The target was a BrnT family toxin, with the sequence: MFFEWDEGKNQSNIRKHGIDFADVPDMFNHPMLIRRDEDVECAEERWVSLGWLKALIGVVVYTERRGEVIRIISARKATKREARYYDQIIEN

The starting binder was a 116-residue nanobody: QLQLVESGGGLVQAGGSMRLSCAASGSLSDHIWGWHRQAPGKQRELVAAIVDEFLLYDDSVKGRFTISRDNTKNTVYLQMNSLKVEDTAVYYCARIDDDDSEKTYWGQGTQVTVSS

A model of the two together, with the target as the first chain:
């Protein structure tokens, strides 16, 4: 599994959300809740994952590319409700 | 009172398919729904969960099982494909409240037996 991103978008994401895309790959080593992103104007399917993002619960929007490449589009902190979903499902 | 009634279990050959249903006596909206299973002599384990449109699957069933729901029928489903003998278990539907009570509501279970 390989990860890529637009560095310009990463810098914007750091400024806006305080999250560096370089920390995202480790989230894929932990349980994730996944949904399809229903904003369907994109040519590629987008996915939304809810999971461990370093020291917090985060939400990552990504696409899958050929050859098991994950393209990271955005990353943010989970809301209190989203974090509760994760905790209640994963912890029991 | 909330009631959960599982159905659809039975005997199936390995490689086969089966769909479990969980009929709820109330609305599915704004709740966390899960399927758990318990094999003989083992602990109950989470198989799949759905909340809003988020899905989680245990690694042992990814690509083979699909959780879904039909809000018009107040029913949660587990579609099981490419069944293996190790999938043999009692399957339980569950609703987990996302409030401070953290209460889990369980159905009575439905037996799934996969023969080789």
């Amino acid at each position: 599994m390989f990860f890529e991103w637009d560095e310009g978008k990463n810098q914007s994401n750091i400024r806006k959300h305080g999250i560096d895309f370089a920390d995202v790959p480790d989230m894929f080593n932990h349980p994730m809740l996944i949904r399809r992103d229903e904003d369907v104007e994109c040519a590629e399917e987008r996915w939304v994952s809810l999971g461990w993002l370093k020291a917090l619960i985060g939400v990552v929007v990504y696409t899958e590319r050929r050859g098991e490449v994950i393209r990271i589009i955005s990353a943010r902190k989970a809301t209190k409700r989203e974090a509760r979903y994760y905790d209640q499902i994963i912890e029991n | 009172q909330l009631q959960l009634v599982e159905s659809g279990g039975g005997l199936v050959q390995a490689g086969g398919s089966m769909r479990l249903s969980c009929a709820a006596s109330g609305s599915l909206s704004d709740h966390i729904w899960g399927w758990h299973r318990q094999a003989p002599g083992k602990q109950r384990e989470l198989v799949a969960a759905i909340v809003d449109e988020f899905l989680l699957y245990d690694d042992s069933v990814k690509g083979r099982f699909t959780i879904s729901r039909d809000n018009t029928k107040n029913t949660v489903y587990l579609q099981m494909n490419s069944l293996k003998v190790e999938d043999t278990a009692v399957y339980y539907c569950a609703r987990i409240d996302d409030d401070d009570s953290e209460k889990t509501y369980w159905g009575q279970g439905t037996q799934v037996t996969v023969s080789s």

Residues are numbered sequentially along each chain, not by an antibody scheme. All structures were predicted, and every statement about binding was inferred from them rather than measured.

The site had two parts. The target's strands presented Leu33, Ile34, Arg35, Val48 and Leu50, a largely hydrophobic patch met by the nanobody's CDR2 loop. A helical stretch of the target presented Arg81, Arg84, Tyr85, Gln88 and Ile89, and was contacted by all three CDRs. Each mutant carried substitutions in the nanobody, and was built on and compared with the reference, the best design up to that point.

## Mutant 1: Asp99→Gln

Asp99, in CDR3, only grazed target Arg84 and Gln88. Relative to the reference, glutamine weakened the predicted association with the target. Gln99 made no lasting contact, and among several shifts elsewhere, binder Asp52 lost its hydrogen bond to target Tyr85. No single change clearly explained the result.

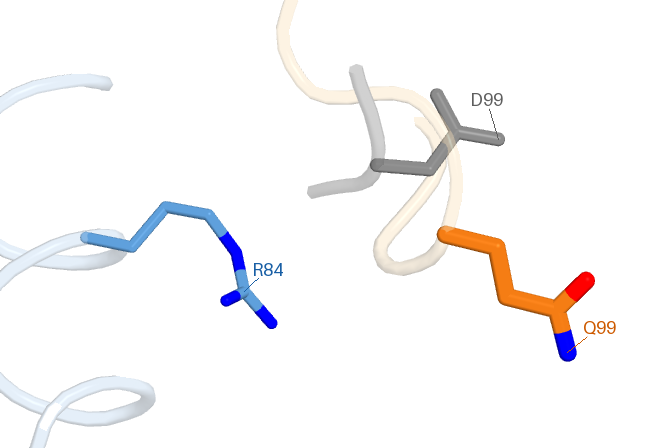
Asp99→Gln beside target Arg84, with the old side chain in gray, the new one in orange and the target in blue. Each close-up shows one of several predicted models, with close polar atoms joined by dashes; the text follows the consensus of the predictions, so the two can differ.

## Mutant 2: Asp52→Ser

Asp52, in CDR2, hydrogen-bonded to target Tyr85. Following its replacement by serine, the modelled complex was about equally stable, and the reference stood. Ser52 had no steady partner, but binder Asp98 now bonded to that tyrosine while giving up its backbone bond to target Arg84. The exchange may have covered the loss.

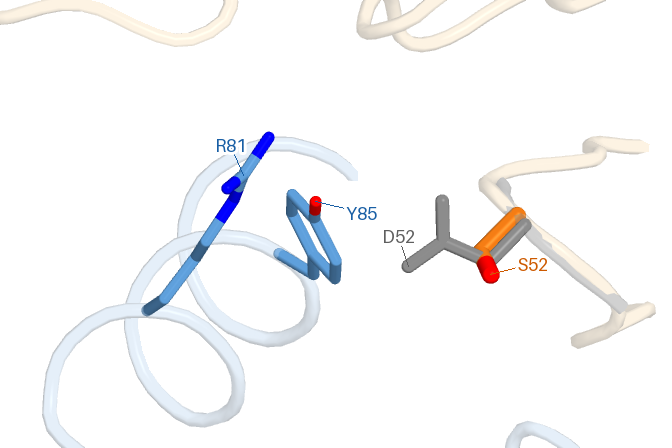
Asp52→Ser with target Arg81 and Tyr85.

## Mutant 3: Ala49→Met/Asp99→Tyr

Ala49, in CDR2, rested against target Ile89, while Asp99 lay at the fringe of the site. Introducing methionine and tyrosine gave far looser predicted binding. The nanobody could not be placed reliably, so there were no new contacts to read. Crowding at position 49 was plausible, but the two substitutions could not be separated.

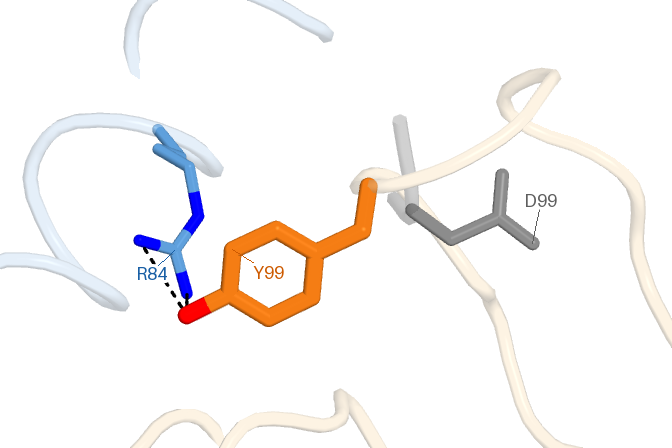
Asp99→Tyr with target Arg84.

## Mutant 4: Asp52→Gly

Glycine removed the side chain with which Asp52 bonded to target Tyr85. The binder was expected to bind about as tightly, and the reference was unchanged. Gly52 held no regular contact. Binder Asp98 again picked up the tyrosine, and also took over the salt bridge to target Arg84 from binder Asp100, suggesting that these acidic residues could stand in for one another.

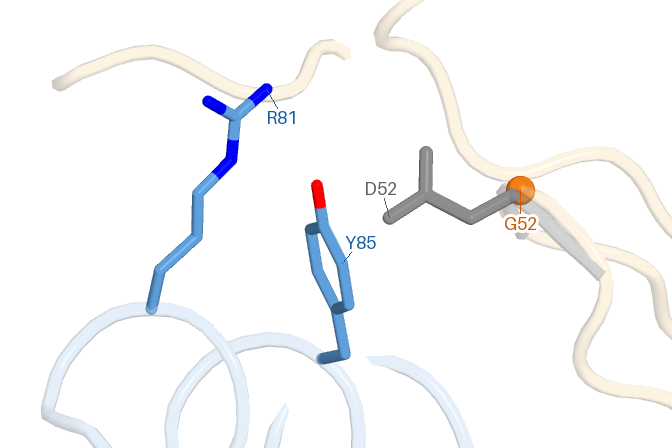
Asp52→Gly with target Arg81 and Tyr85.

## Mutant 5: Phe54→Trp

Phe54, in CDR2, lay against target Leu33, Ile34, Arg35, Val48 and Leu50. In brief, the prediction for tryptophan was far better. Trp54 kept all those partners and also reached target Ser49, Glu82 and Tyr85. Its larger double ring probably filled the space between strands and helix more completely, burying more nonpolar surface. This mutant became the reference.

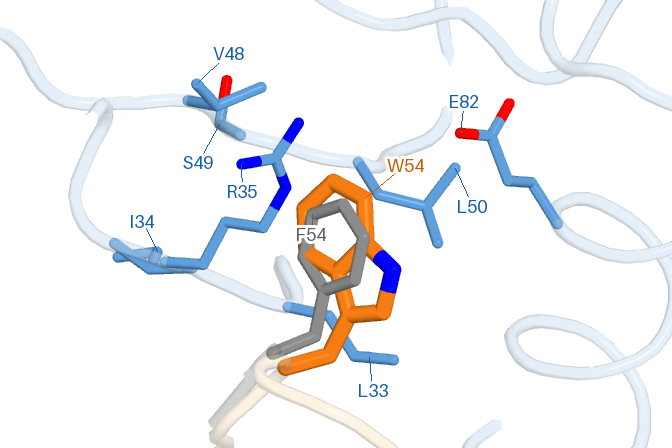
Phe54→Trp among target Leu33, Ile34, Arg35, Val48, Ser49, Leu50 and Glu82.

## Mutant 6: Trp54→Pro

Trp54 spanned the target's strands and helix. With proline in its place, predicted binding was greatly reduced, and no dependable pose emerged. Proline offers little of tryptophan's surface and restricts the backbone, so it may have both emptied the patch and distorted CDR2.

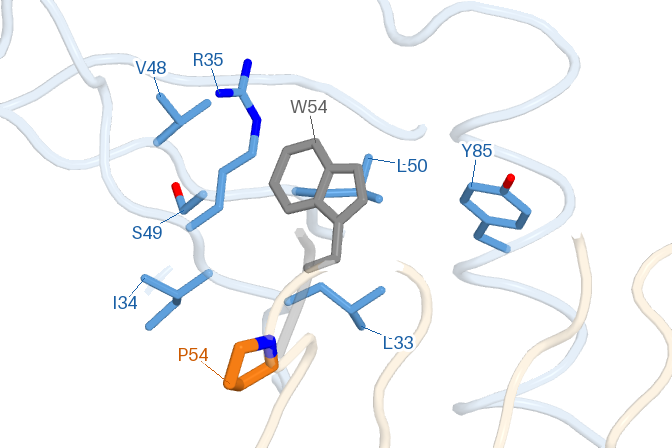
Trp54→Pro laid onto the reference pose, with target Leu33, Ile34, Arg35, Val48, Ser49, Leu50 and Tyr85.

## Mutant 7: Val51→Tyr

Val51, in CDR2, leaned on target Tyr85. Relative to the reference, tyrosine greatly weakened the computed association. The arrangement of the complex became uncertain, perhaps because a space suited to valine could not take a long, rigid aromatic side chain.

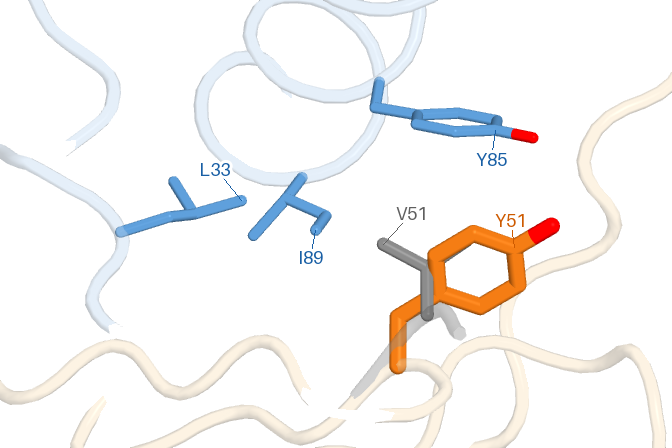
Val51→Tyr with target Leu33, Tyr85 and Ile89.

## Mutant 8: Leu55→Thr/Asp98→Ser

Leu55, in CDR2, paired backbone to backbone with target Ile34. Asp98, in CDR3, touched target Arg84 and made a backbone hydrogen bond to it. Following the two substitutions, the modelled complex was more stable, and both were carried forward.

Thr55 kept the pairing and added a hydrogen bond to the backbone of target Ile34, something its hydroxyl allowed and leucine's side chain could not. Ser98 kept only the backbone bond, and binder Leu56 gained contact with target Met32. The added hydrogen bond was a likely contributor, although neither substitution was tested alone.

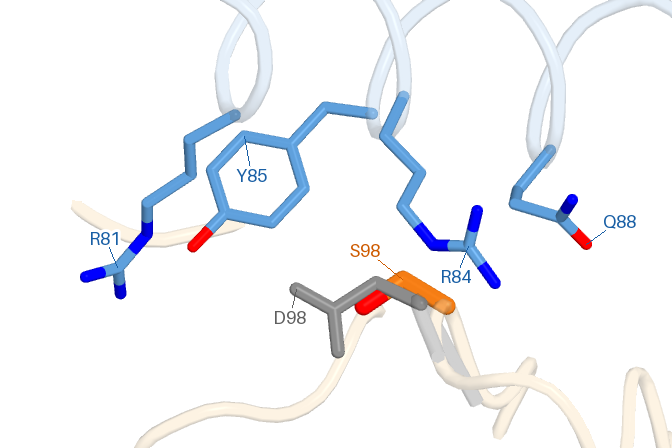
Asp98→Ser with target Arg81, Arg84, Tyr85 and Gln88.

## Mutant 9: Asp52→Leu/Leu56→Ile

Asp52 now formed a salt bridge with target Arg81 besides engaging target Tyr85, and Leu56, in CDR2, touched target Pro31, Met32 and Leu33. Introducing leucine and isoleucine left predicted binding about level, and neither was kept. Leu52 lay against the tyrosine without the polar bonds, and Ile56 no longer reached the proline. New backbone hydrogen bonds from binder Asp30 and Asp97 to the target helix may have compensated.

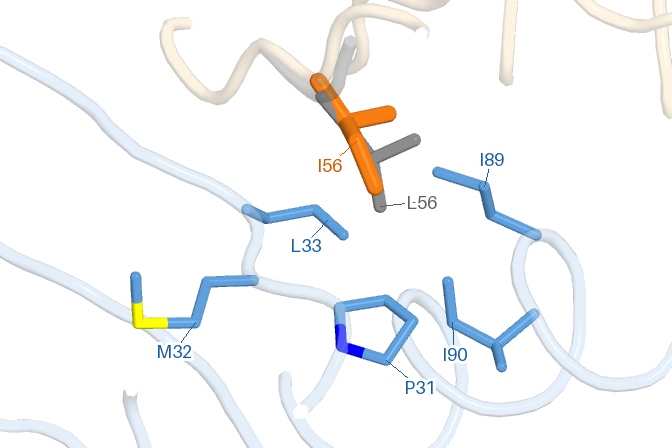
Leu56→Ile with target Pro31, Met32, Leu33, Ile89 and Ile90.

## Mutant 10: Ala49→Ile/Thr55→Val

Ala49 touched target Ile89, and Thr55 held target Ile34 through both backbone and side chain. With these substitutions, the binder was expected to bind much less tightly. Valine has threonine's shape but no hydroxyl, and only the backbone pairing survived. Ile49 still met target Ile89, while CDR3 lost its backbone bonds to target Arg84. The missing hydroxyl, the bulk at 49 or both could have been responsible.

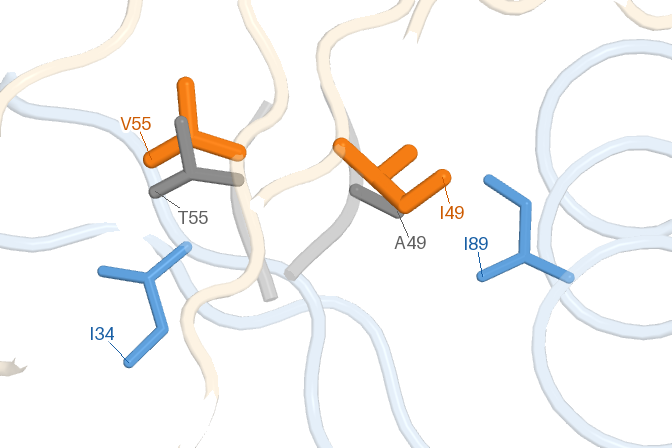
Ala49→Ile/Thr55→Val with target Ile34 and Ile89.

## Mutant 11: Trp54→Phe/Thr55→Glu

Trp54 covered the strand patch and reached target Glu82, next to Thr55 and its bonds to target Ile34. In a word, the prediction for this pair was worse. Phe54 fell short of target Ser49 and Glu82, and Glu55 retained only the backbone pairing. The smaller ring probably contributed, since phenylalanine and tryptophan had already been compared directly in mutant 5.

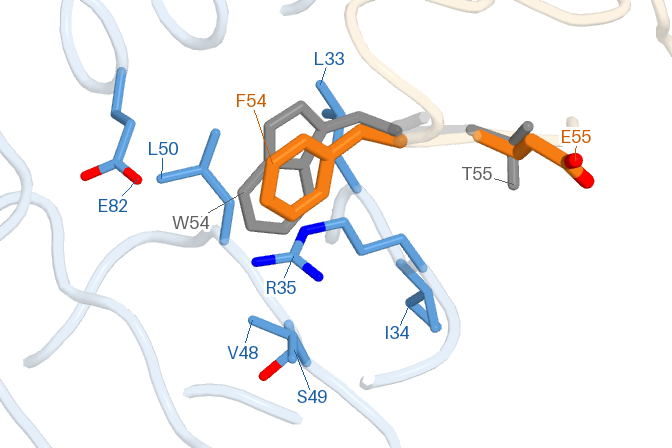
Trp54→Phe/Thr55→Glu with target Leu33, Ile34, Arg35, Val48, Ser49, Leu50 and Glu82.

## Mutant 12: Val51→Leu/Trp54→Tyr

Val51 sat against target Tyr85, and Trp54 over the strands. With leucine and tyrosine in place, predicted binding was sharply reduced. Leu51 kept its contact. Tyr54 gained a hydrogen bond to target Arg35 but lost target Ser49, Leu50 and Glu82, and binder Ala49 parted from target Ile89. The new bond apparently could not repay the lost packing, though either substitution may have contributed.

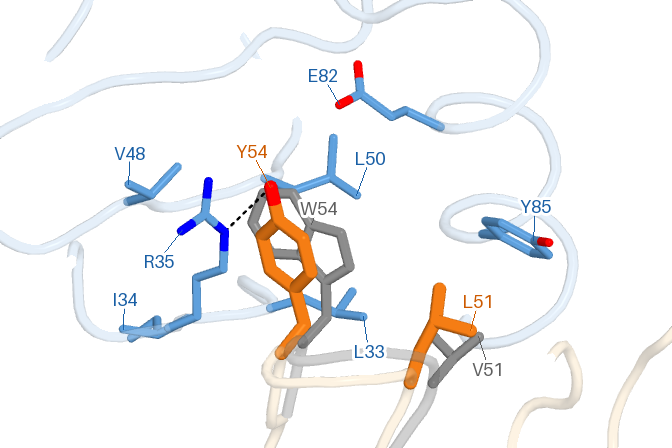
Val51→Leu/Trp54→Tyr with target Leu33, Ile34, Arg35, Val48, Leu50, Glu82 and Tyr85.

## Mutant 13: Ala49→Phe/Ser98→Tyr

Ala49 contacted target Ile89, and Ser98 made a backbone hydrogen bond to target Arg84. Introducing the two aromatic residues gave much looser computed binding. Yet Phe49 kept its partner, and Tyr98 added packing against target Arg81, Arg84 and Tyr85, so the contacts did not explain the drop. Strain from enlarging position 49 would fit mutants 3 and 10 as well, but remained an inference.

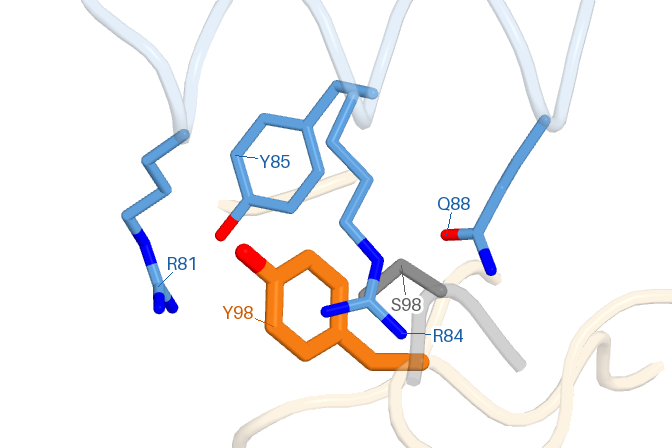
Ser98→Tyr with target Arg81, Arg84, Tyr85 and Gln88.

## Mutant 14: Trp54→Asn

Trp54 lay on a surface that included target Leu33, Val48 and Leu50. With asparagine, the binder was expected to bind less tightly. Asn54 found no stable partner and the nanobody shifted, so that binder Tyr57 replaced Thr55 in the backbone pairing with target Ile34. The large ring had presumably helped hold CDR2 in register.

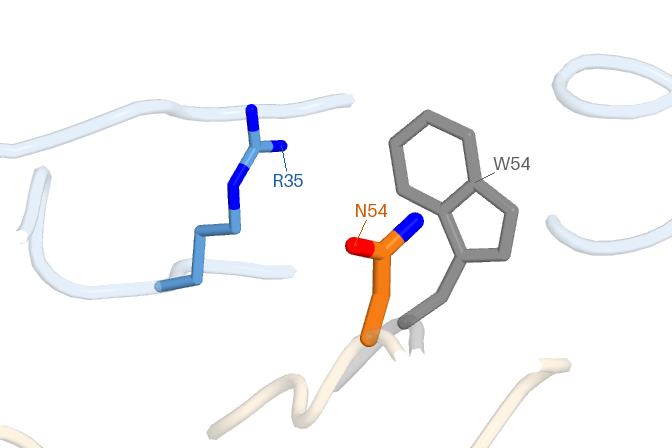
Trp54→Asn near target Arg35, with the reference binder laid onto the new pose.

## Mutant 15: Ile32→Gln/Thr55→Tyr

Binder Ile32, in CDR1, nestled against target Tyr85, Gln88 and Ile89, while Thr55 bonded to target Ile34. Following these substitutions, the modelled complex was far less stable. Gln32 reached only target Ile89. Tyr55 kept the backbone pairing and lay on target Ile34 and Arg35, but lacked the side-chain bond. Both parts of the site probably suffered, in unknown proportions.

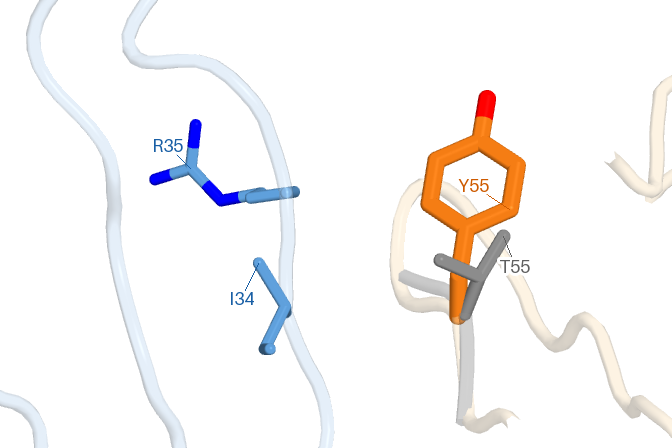
Thr55→Tyr with target Ile34 and Arg35.

## Mutant 16: Asp99→Phe

In this reference, Asp99 made a backbone hydrogen bond to target Arg84. Phenylalanine did not appreciably alter the predicted association and was not retained. Phe99 lay against the arginine instead, apparently an even trade at the edge of the site.

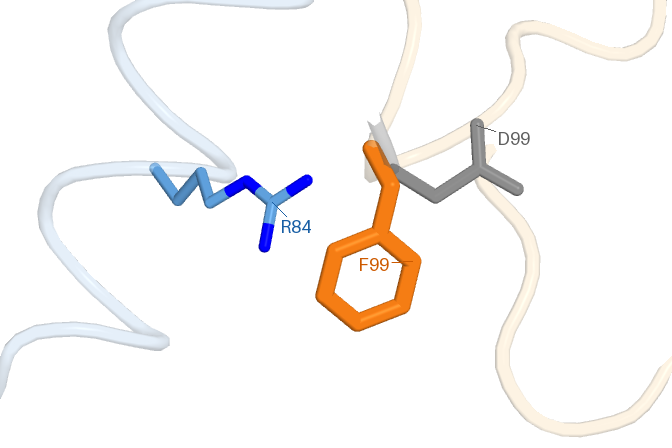
Asp99→Phe with target Arg84.

## Mutant 17: Val51→Trp/Trp54→Val

This pair swapped the valine on target Tyr85 with the tryptophan on the strand patch. In short, the prediction was far worse, and it yielded no trustworthy pose. The composition was unchanged, so placement evidently mattered: the swap probably overfilled position 51 and underfilled position 54.

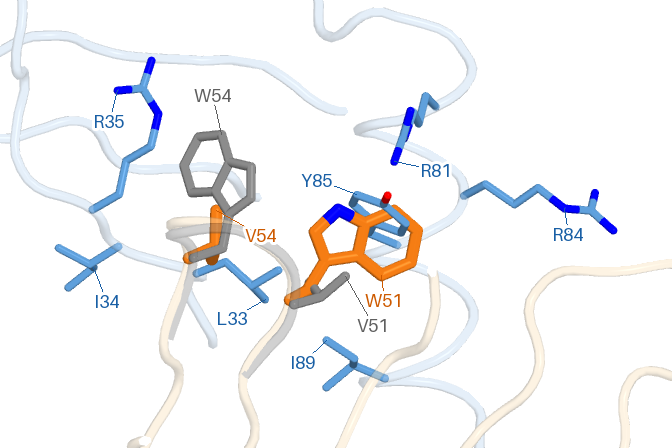
Val51→Trp/Trp54→Val laid onto the reference pose, with target Leu33, Ile34, Arg35, Arg81, Arg84, Tyr85 and Ile89.

## Mutant 18: Asp100→Gly

Asp100, in CDR3, formed a salt bridge with target Arg84. With glycine in place, predicted binding was roughly maintained, and the reference stayed. Gly100 made no persistent contact, and binder Asp99 lost its backbone bond to the same arginine. The bridge seemed to be worth little, as is common when water competes for both charges.

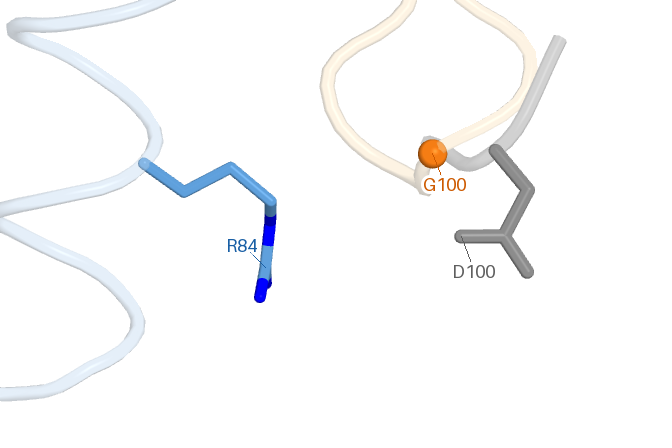
Asp100→Gly with target Arg84.

## Mutant 19: Leu56→Phe/Asp97→Ala

Leu56 touched target Pro31, Met32 and Leu33, whereas Asp97, in CDR3, only brushed target Gln88. Introducing phenylalanine and alanine gave tighter predicted binding, and this mutant became the reference.

Phe56 kept target Leu33 and exchanged the loop contacts for target Ile89 and Ile90. Binder Leu46, in the framework, also met target Ile89. Ala97 remained marginal, and CDR3 lost its backbone bonds to target Arg84. A fuller hydrophobic cluster around the helix was the likely reason, although removing the charge at 97 may also have helped.

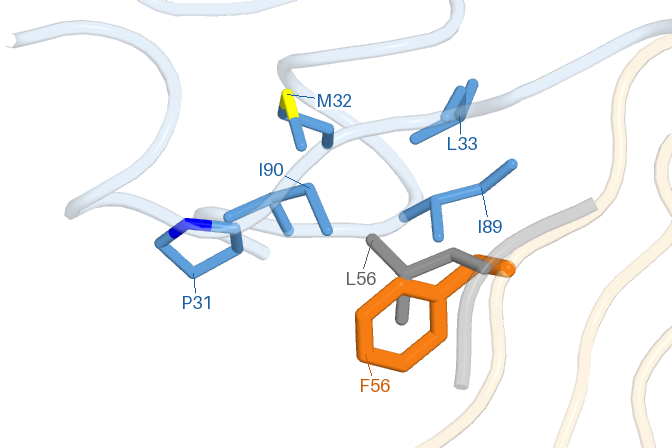
Leu56→Phe with target Pro31, Met32, Leu33, Ile89 and Ile90.

## The resulting design

Mutant 19 ranked highest in the series, with a confidently modelled interface and far better predicted binding than the start. It carried Phe54→Trp/Leu55→Thr/Leu56→Phe/Asp97→Ala/Asp98→Ser.

Its sequence was: QLQLVESGGGLVQAGGSMRLSCAASGSLSDHIWGWHRQAPGKQRELVAAIVDEWTFYDDSVKGRFTISRDNTKNTVYLQMNSLKVEDTAVYYCARIASDDSEKTYWGQGTQVTVSS

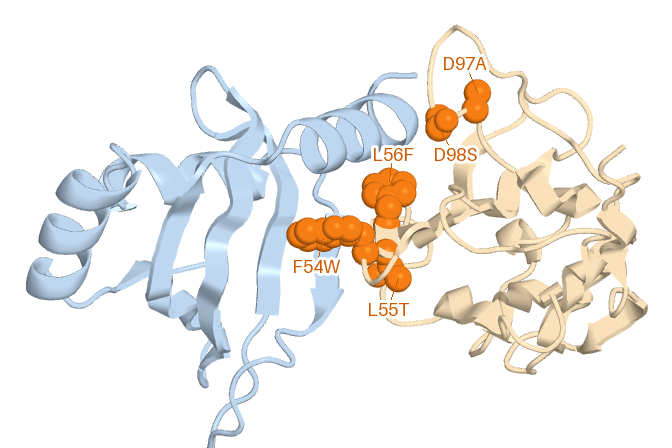
The whole complex, with the target in pale blue, the binder in pale orange and the side chains that differ from the start as orange spheres.

## What this target wanted from a binder

The predictions favored an interface carried by CDR2. The clearest preference was for tryptophan at binder position 54, covering target Leu33, Val48 and Leu50 and reaching the helix. Every mutant that replaced it ranked lower. Beside it, the favored design had threonine at 55, whose backbone and hydroxyl both bonded to target Ile34, and phenylalanine at 56, linking target Leu33 with Ile89 and Ile90. Each of these two arrived with a second substitution, so their individual worth was less certain.

Against target Tyr85 and Ile89, the predictions favored aliphatic side chains of the original sizes: binder Ile32, Ala49 and Val51. Binder Asp30 and Asp52 paired with target Arg81, but the charge at 52 was dispensable, as was that at 100. Position 99 accepted phenylalanine but fared worse with glutamine.

The changes to avoid, by these predictions, were a smaller residue at 54 and added bulk at 51. On the weaker evidence of double mutants, so were enlarging 49, making 32 polar and giving up the short hydroxyl side chain at 55.